# Nanobody side chains against ribosomal protein uS9

The target is small ribosomal subunit protein uS9 from Planctomycetota.

Target sequence: MVAVKKDKINGDALGTGRRKSSIARVRVRAGSGKVTINRKPLEAYFVNDQDREAIVQTLESCSVREAVDVLVRVHGGGTTGQAGAVRMGLARALVSFNEEHFHTLRDGDFLTRDSRMKERKKPGLRGARRGVQFSKR

Starting nanobody, numbered sequentially along the chain: EVQLVESGGGLVQTGDSLRLSCAASGSISVNHNVAWFRQAPGKQRELVARVISDNIAYYADFAKVRFTISRDTAKQTVYLQMSSLRPEDTAVYYCAVWQGKGVYWGQGTQVTVSS

This is the structural model for those sequences.
């Protein structure tokens, strides 16, 4: 079970995410849908559509896109790594916000470091590529 | 049917107090995260106060001194006690409960503060 963390002073639901050298500290609170990354609006910080959509889709999976505010401090790595760290931290913060989100977020693979890694790490694929293109399309 | 019903709004004068109520019925429980929001005409909805599952309350800056959120789980009701009301507090006040896979909203209660 993902650890539930809340700020005792402000009641913010907390989550930390990591991707390579990127670390994101995410706060979620009841709100109107504002997403702030390092004091900038989401659209100003993550200019790449894929990076922004990773964050937006996490909120949409819990149907809270317009019902929570998200504040993020992120550092290290490049923007793609930072977006991955934020995605994971946000998912953890959303579980802290409402534990009933856990099932939805787990089933959507928002709570793992890389949703494709388990399929790609089968030992038989590394040394002999001749036989199997299983699930690698 | 799932319902949140706000009440207690009305027309008051600057400096007055009001107590808003939000009654939950059906499958909604106020034991979850609950909050009050407000929306003045032509403005975005903004958080007023929230209380989380361990009864810790958080307030927007404008509400920290003058407003108190509480809940009564036996009556399944959330309250917002407002004091020292000002004309800028004029808005429709909504309660919200984050339960299940989303958020439930009431229909709102109007608060009007005259000078």
């Amino acid at each position: 079970m993902v650890a539930v963390k809340k700020d005792k002073i402000n009641g913010d639901a907390l989550g930390t995410g990591r991707r390579k050298s990127s670390i994101a500290r995410v706060r979620v609170r009841a709100g109107s849908g504002k997403v702030t990354i390092n004091r900038k609006p989401l659209e100003a910080y993550f200019v790449n559509d894929q990076d922004r959509e990773a964050i937006v889709q996490t909120l949409e999976s819990c149907s809270v896109r317009e019902a929570v505010d998200v504040l993020v401090r992120v550092h290290g790595g490049g923007t793609t790594g930072q977006a991955g760290a934020v995605r994971m931290g946000l998912a953890r913060a959303l579980v802290s916000f409402n534990e009933e989100h856990f099932h939805t977020l787990r089933d959507g693979d928002f709570l793992t470091r890389d949703s494709r890694m388990k399929e790609r790490k089968k030992p038989g694929l590394r040394g002999a590529r001749r036989g199997v293109q299983f699930s690698k399309r | 049917e799932v319902q949140l019903v706000e009440s207690g709004g009305g027309l008051v004068q600057t400096g007055d107090s009001l107590r808003l109520s939000c009654a939950a019925s059906g499958s909604i429980s106020v034991n979850h995260n609950v909050a009050w929001f407000r929306q003045a005409p032509g403005k975005q909805r903004e958080l007023v106060a929230r209380v989380i599952s361990d009864n810790i309350a958080y307030y927007a800056d404008f509400a920290k001194v003058r407003f108190t959120i509480s809940r009564d789980t036996a009556k399944q009701t959330v309250y917002l006690q407002m004091s020292s009301l000002r004309p800028e507090d004029t808005a429709v006040y909504y309660c919200a409960v984050w339960q299940g896979k989303g958020v439930y909203w009431g229909q709102g209660t109007q608060v009007t503060v005259s000078s």

All structures and binding outcomes here are a model's predictions, and none was measured experimentally.

## CDR2 and the target's Asn10 loop

The first variant, R50E in CDR2, was predicted to bind worse than the starting design, which served as the baseline. The binder's Arg50 had donated a hydrogen bond to the backbone of target Asn10, formed a salt bridge with Asp12 and rested against Arg29 despite their shared charge. With glutamate, the model could not place the nanobody reliably. An acid might have suited target Arg29, but it could not donate that hydrogen bond and would probably have repelled Asp12.

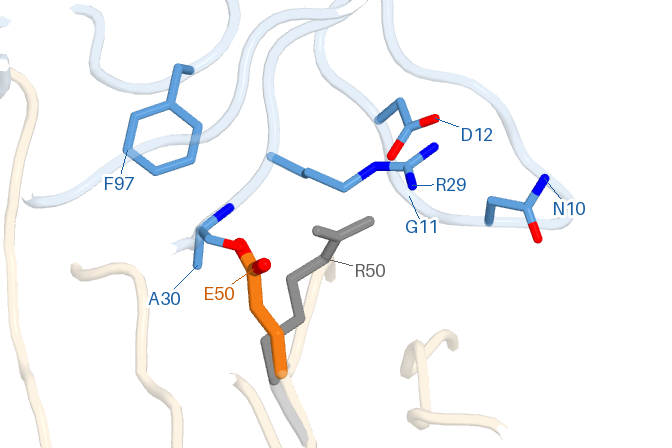
R50E, laid onto the earlier pose near target Asn10, Asp12 and Arg29, with the old side chain in gray, the new one in orange and target residues in blue. These views use one predicted model apiece and draw its polar contacts as dashes; only those that persist from model to model count as bonds in the text.

## CDR3 beside target Cys62 and Ser63

G102M, in CDR3, was computed to be unfavorable. The binder's Gly102 had only grazed target Cys62 and Ser63, and methionine left the binding geometry uncertain. A long hydrophobic side chain may have had no room there.

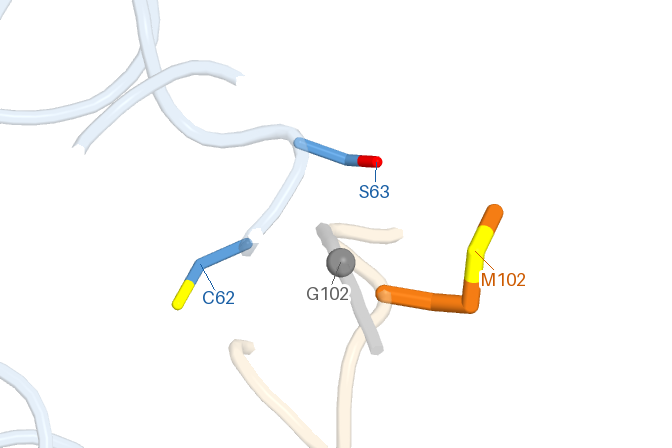
G102M, overlaid on the earlier pose beside target Cys62 and Ser63.

G102K, at the same CDR3 position, was predicted to destabilize the complex. Glycine's light contact with target Cys62 and Ser63 again gave way to an unreliable placement. Since both a greasy and a charged side chain fared poorly, the likelier problem was size, or the loss of backbone conformations that glycine allows.

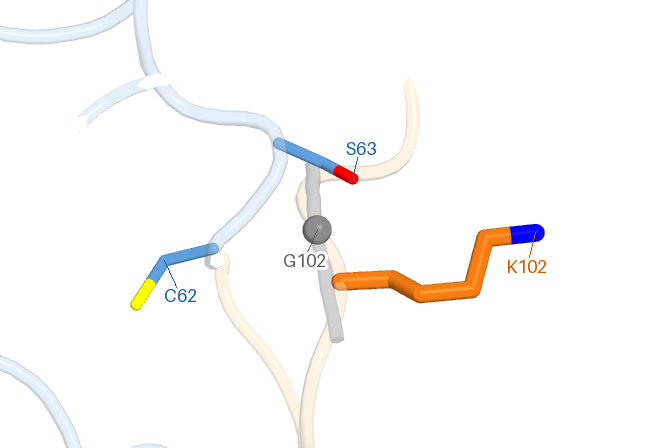
G102K, with target Cys62 and Ser63.

## Around the target's Arg29–Ala30 strand

The CDR1 swap A35V was predicted to weaken binding. The binder's Ala35 had brushed target Ala30, and the valine variant had no dependable docked structure. Valine's branch may have crowded this close approach to the strand.

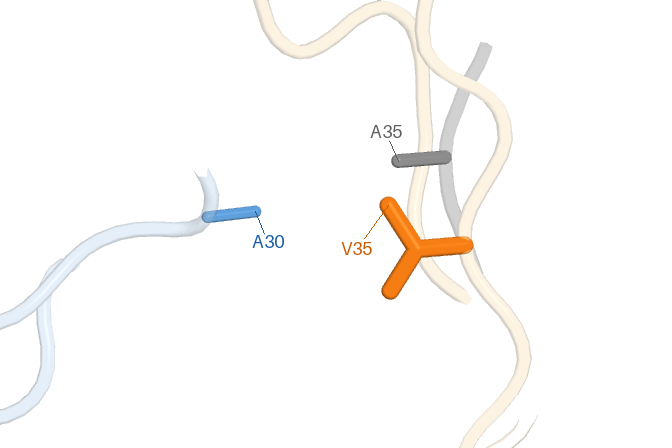
A35V, with target Ala30.

R50L, back in CDR2, was also computed to be unfavorable. Leucine offered a nonpolar surface and removed the like charge near target Arg29, but it could not reproduce arginine's bonds to Asn10 and Asp12, and no clear binding mode emerged. Together with R50E, this suggested that arginine's reach and hydrogen bonding were worth more than relief from the nearby positive charge.

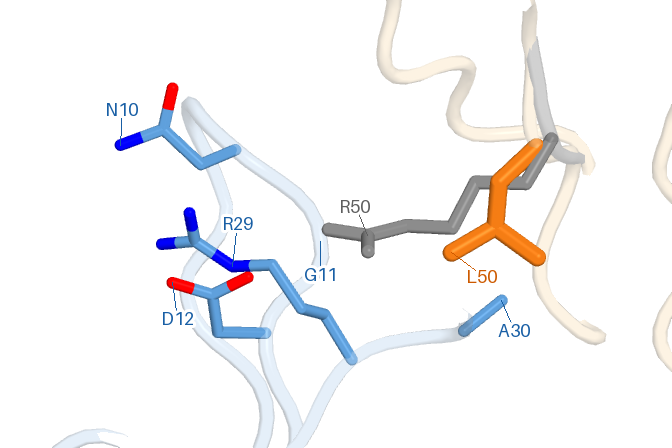
R50L, superimposed on the earlier pose near target Asn10, Asp12, Arg29 and Ala30.

W98F, in CDR3, was predicted to stabilize the complex and became the new baseline. The binder's Trp98 had nestled against target Ala30, Ala67 and Phe97 and hydrogen-bonded to the Ala67 backbone. Phenylalanine gave up that bond but kept the nonpolar contacts. Elsewhere, binder Tyr58 gained contact with target Gly11, and binder Trp105 with Ala67. The smaller ring may have fitted this hydrophobic patch more comfortably, outweighing the lost bond.

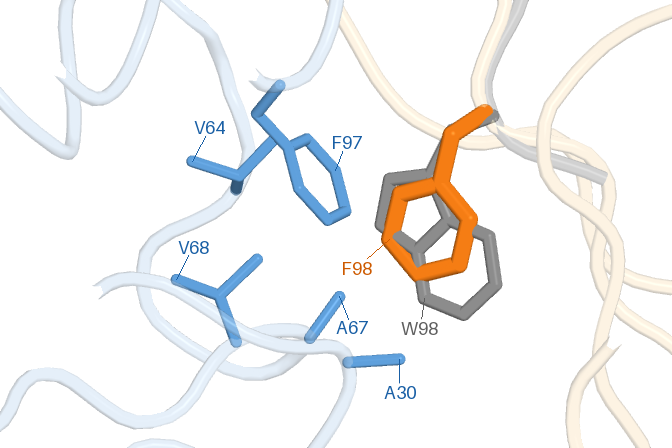
W98F, among target Ala30, Val64, Ala67, Val68 and Phe97.

## CDR1 near target Phe97 and Glu100

With N33Y in CDR1, the nanobody was predicted to bind worse than the W98F baseline. The binder's Asn33 had made a hydrogen bond to the backbone of target Phe97, whereas the tyrosine variant could not be positioned with any certainty. Tyrosine can also donate a hydrogen bond, but its hydroxyl sits at the far end of a rigid ring, probably too far out to serve the same partner.

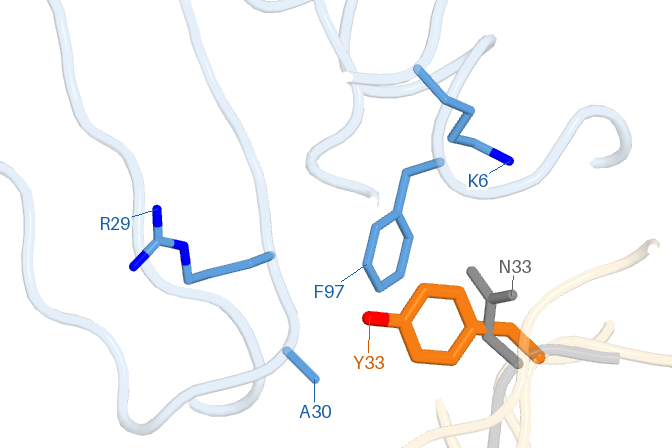
N33Y, with target Lys6, Arg29, Ala30 and Phe97.

H32S, one position earlier in CDR1, was computed to be strongly favorable and joined W98F in the baseline. The binder's His32 had only skimmed target Glu100, and serine made no persistent target contact. Binder Tyr58 now leaned on target Arg29, while the Tyr58–Gly11 and Trp105–Ala67 contacts disappeared. These modest changes did not account for so large a gain. One possibility is that the smaller residue let CDR1 settle into a better shape.

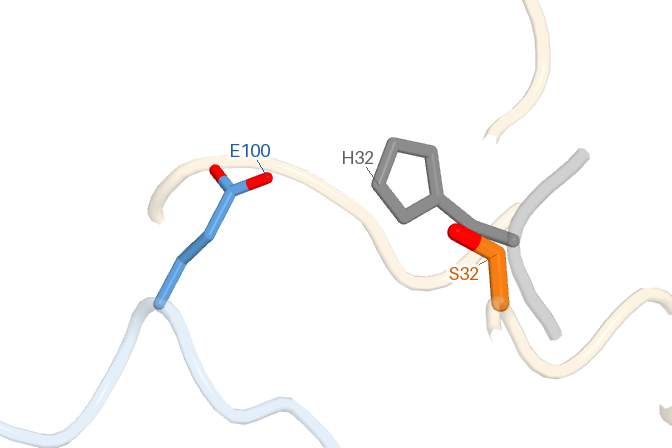
H32S, with target Glu100.

## The CDR2 and CDR3 edges

I52L, in CDR2, was predicted to destabilize the complex severely. The binder's Ile52 had made only glancing contact with target Lys6 and Gly11, yet with leucine the model found no trustworthy arrangement of the two proteins. The side chains are isomers, so shape was the likely issue: isoleucine branches next to the backbone, which may have helped support the local structure.

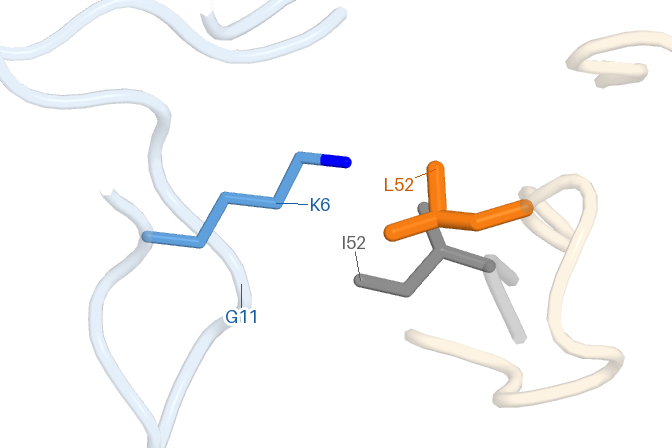
I52L, with target Lys6 and Gly11.

The CDR3 variant Q99T was predicted to bind much worse. The binder's Gln99 had lain at the fringe of target Asn98 and Glu100, and threonine left the complex poorly defined. Such light contacts did not explain the size of the loss, but a short, branched residue might have disturbed the loop between binder Phe98 and Gly100, both of which engaged the target.

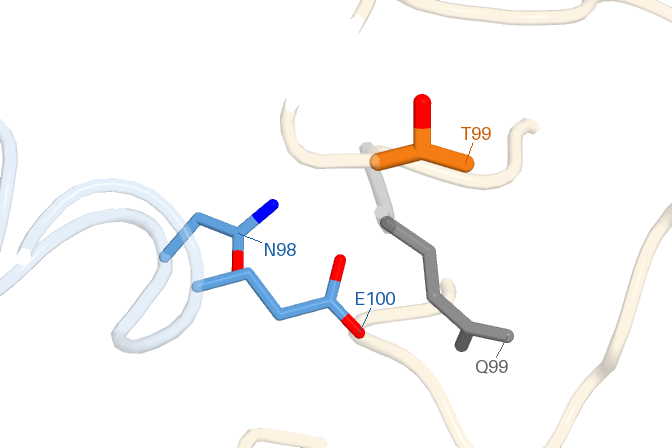
Q99T, with target Asn98 and Glu100.

A57G, in CDR2, was computed to be highly unfavorable. The binder's Ala57 had just reached target Asn10, while glycine had no lasting contact. Binder Ile52 moved against Asn10, but Tyr58 lost its contact with target Arg29, and binder Arg50 came close to that residue's positive charge. Glycine may have loosened CDR2 and allowed a less suitable arrangement.

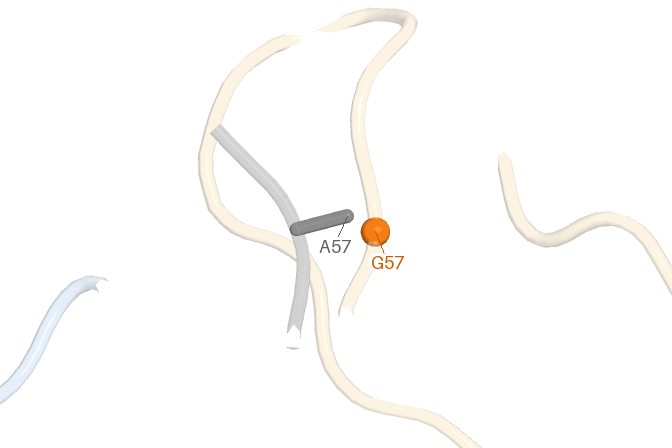
A57G, with no target residue near enough to be drawn.

## Facing the target's Phe97–Glu100 stretch

N33Q, in CDR1, was predicted to bind worse than the baseline. The binder's Asn33 had both rested against target Phe97 and hydrogen-bonded to its backbone. Glutamine kept the contact but lost the bond, and binder Tyr58 traded target Arg29 for Gly11. The amide was the same, only one carbon farther out. As with tyrosine, the extra length probably put the donor in an unsuitable place.

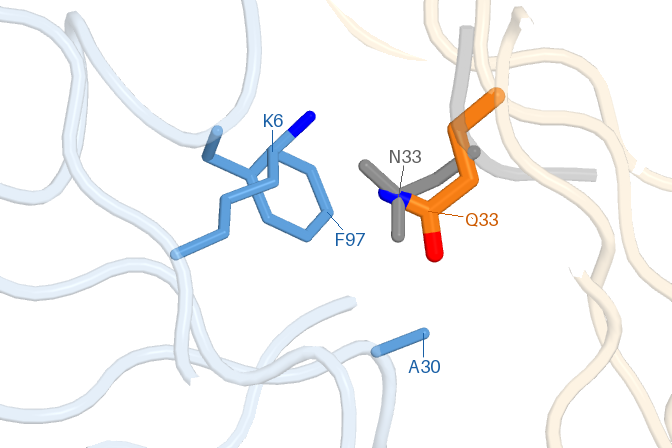
N33Q, with target Lys6, Ala30 and Phe97.

The CDR3 swap G100T was predicted to be strongly destabilizing. The binder's Gly100 had used its backbone to hydrogen-bond with target Asn98 and Glu100, and no convincing pose remained with threonine. Such bonds require the main chain to come close at a suitable angle, which a branched side chain could have prevented.

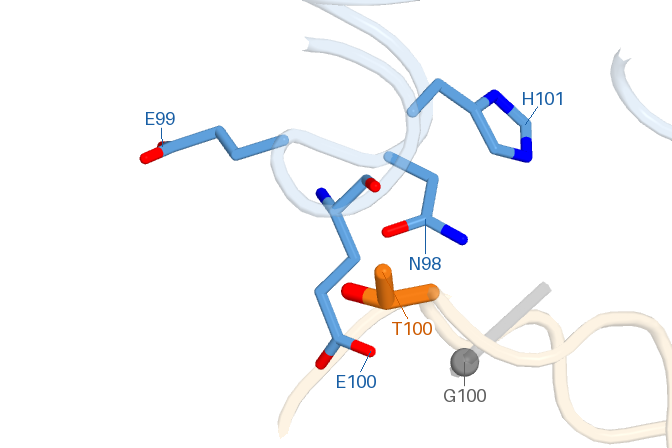
G100T, laid onto the earlier pose beside target Asn98, Glu99, Glu100 and His101.

## Behind and beside the contact surface

V34A, in CDR1, was computed to be very unfavorable. Neither valine nor alanine touched the target consistently, but the nanobody shifted in the model. Binder Tyr58 lost its contact with target Arg29, and binder Gly100 lost its hydrogen bond to target Asn98. Val34 probably supported the binding surface from within the nanobody, a job for which alanine may have been too small.

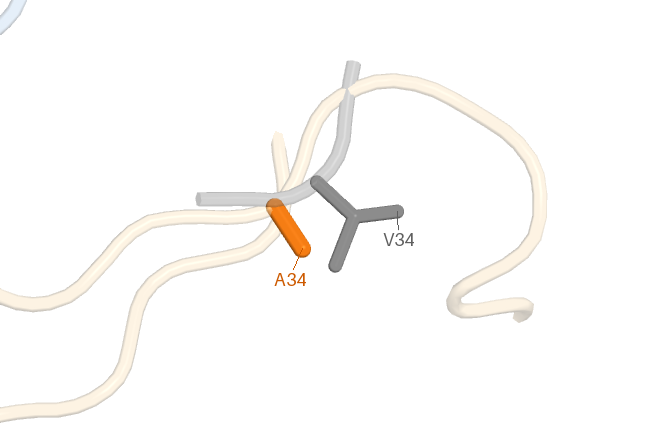
V34A, with no target residue within drawing range.

K101R, in CDR3, was predicted to leave binding about the same, so the baseline kept its lysine. The binder's Lys101 had lightly touched target Cys62, Ser63 and His101, and arginine stayed in similarly faint contact with Cys62 and Ser63. Both are long, flexible and positive, and this peripheral site seemed to make little distinction between them.

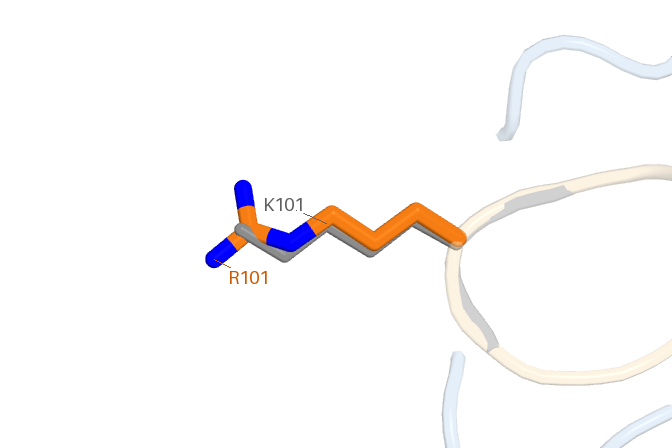
K101R, with no target residue close enough to show.

## The assembled interface

The best design overall carried W98F and H32S. It had a confidently modelled interface and was predicted to bind far better than the starting nanobody.

Final sequence: EVQLVESGGGLVQTGDSLRLSCAASGSISVNSNVAWFRQAPGKQRELVARVISDNIAYYADFAKVRFTISRDTAKQTVYLQMSSLRPEDTAVYYCAVFQGKGVYWGQGTQVTVSS

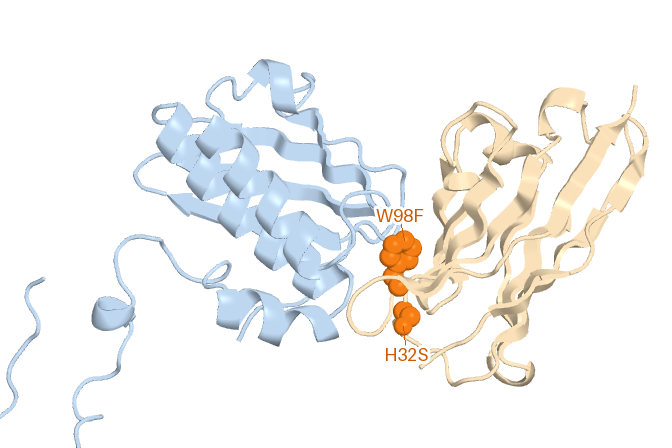
The whole final complex, with the target in pale blue, the binder in pale orange and the side chains that differ from the start as orange spheres.

## What the predictions favor against uS9

The predictions favored a nonpolar center with closely fitted hydrogen bonds around it. Binder Phe98 covered target Ala30, Ala67 and Phe97, where it did better than the larger tryptophan. Framework residues Leu47 and Phe37, which were not varied, lay against target Ala30 and Gly31.

On one side, the target's Asn10 loop appeared to want a long hydrogen-bond donor at binder position 50. In the final model, Arg50 bonded to the Asn10 backbone and contacted Gly11 and Ala30, although its original salt bridge to Asp12 was no longer evident. Binder Ile56 and Tyr58 flanked Asn10, with Tyr58 also reaching Arg29. On the other side, the predictions favored the short amide of binder Asn33 for the backbone of target Phe97, and glycine at binder position 100 for main-chain bonds to target Asn98 and Glu100.

Binder positions with little or no target contact mattered too. The modelled preference was for serine over histidine at 32, valine at 34, alanine at 35 and 57, isoleucine at 52, glutamine at 99 and glycine at 102, with either lysine or arginine at 101. The changes to avoid, on these predictions, were adding bulk at 33, 35, 100 or 102, putting an acidic or purely nonpolar residue at 50, and trimming or reshaping the side chains that seemed to support the binding loops.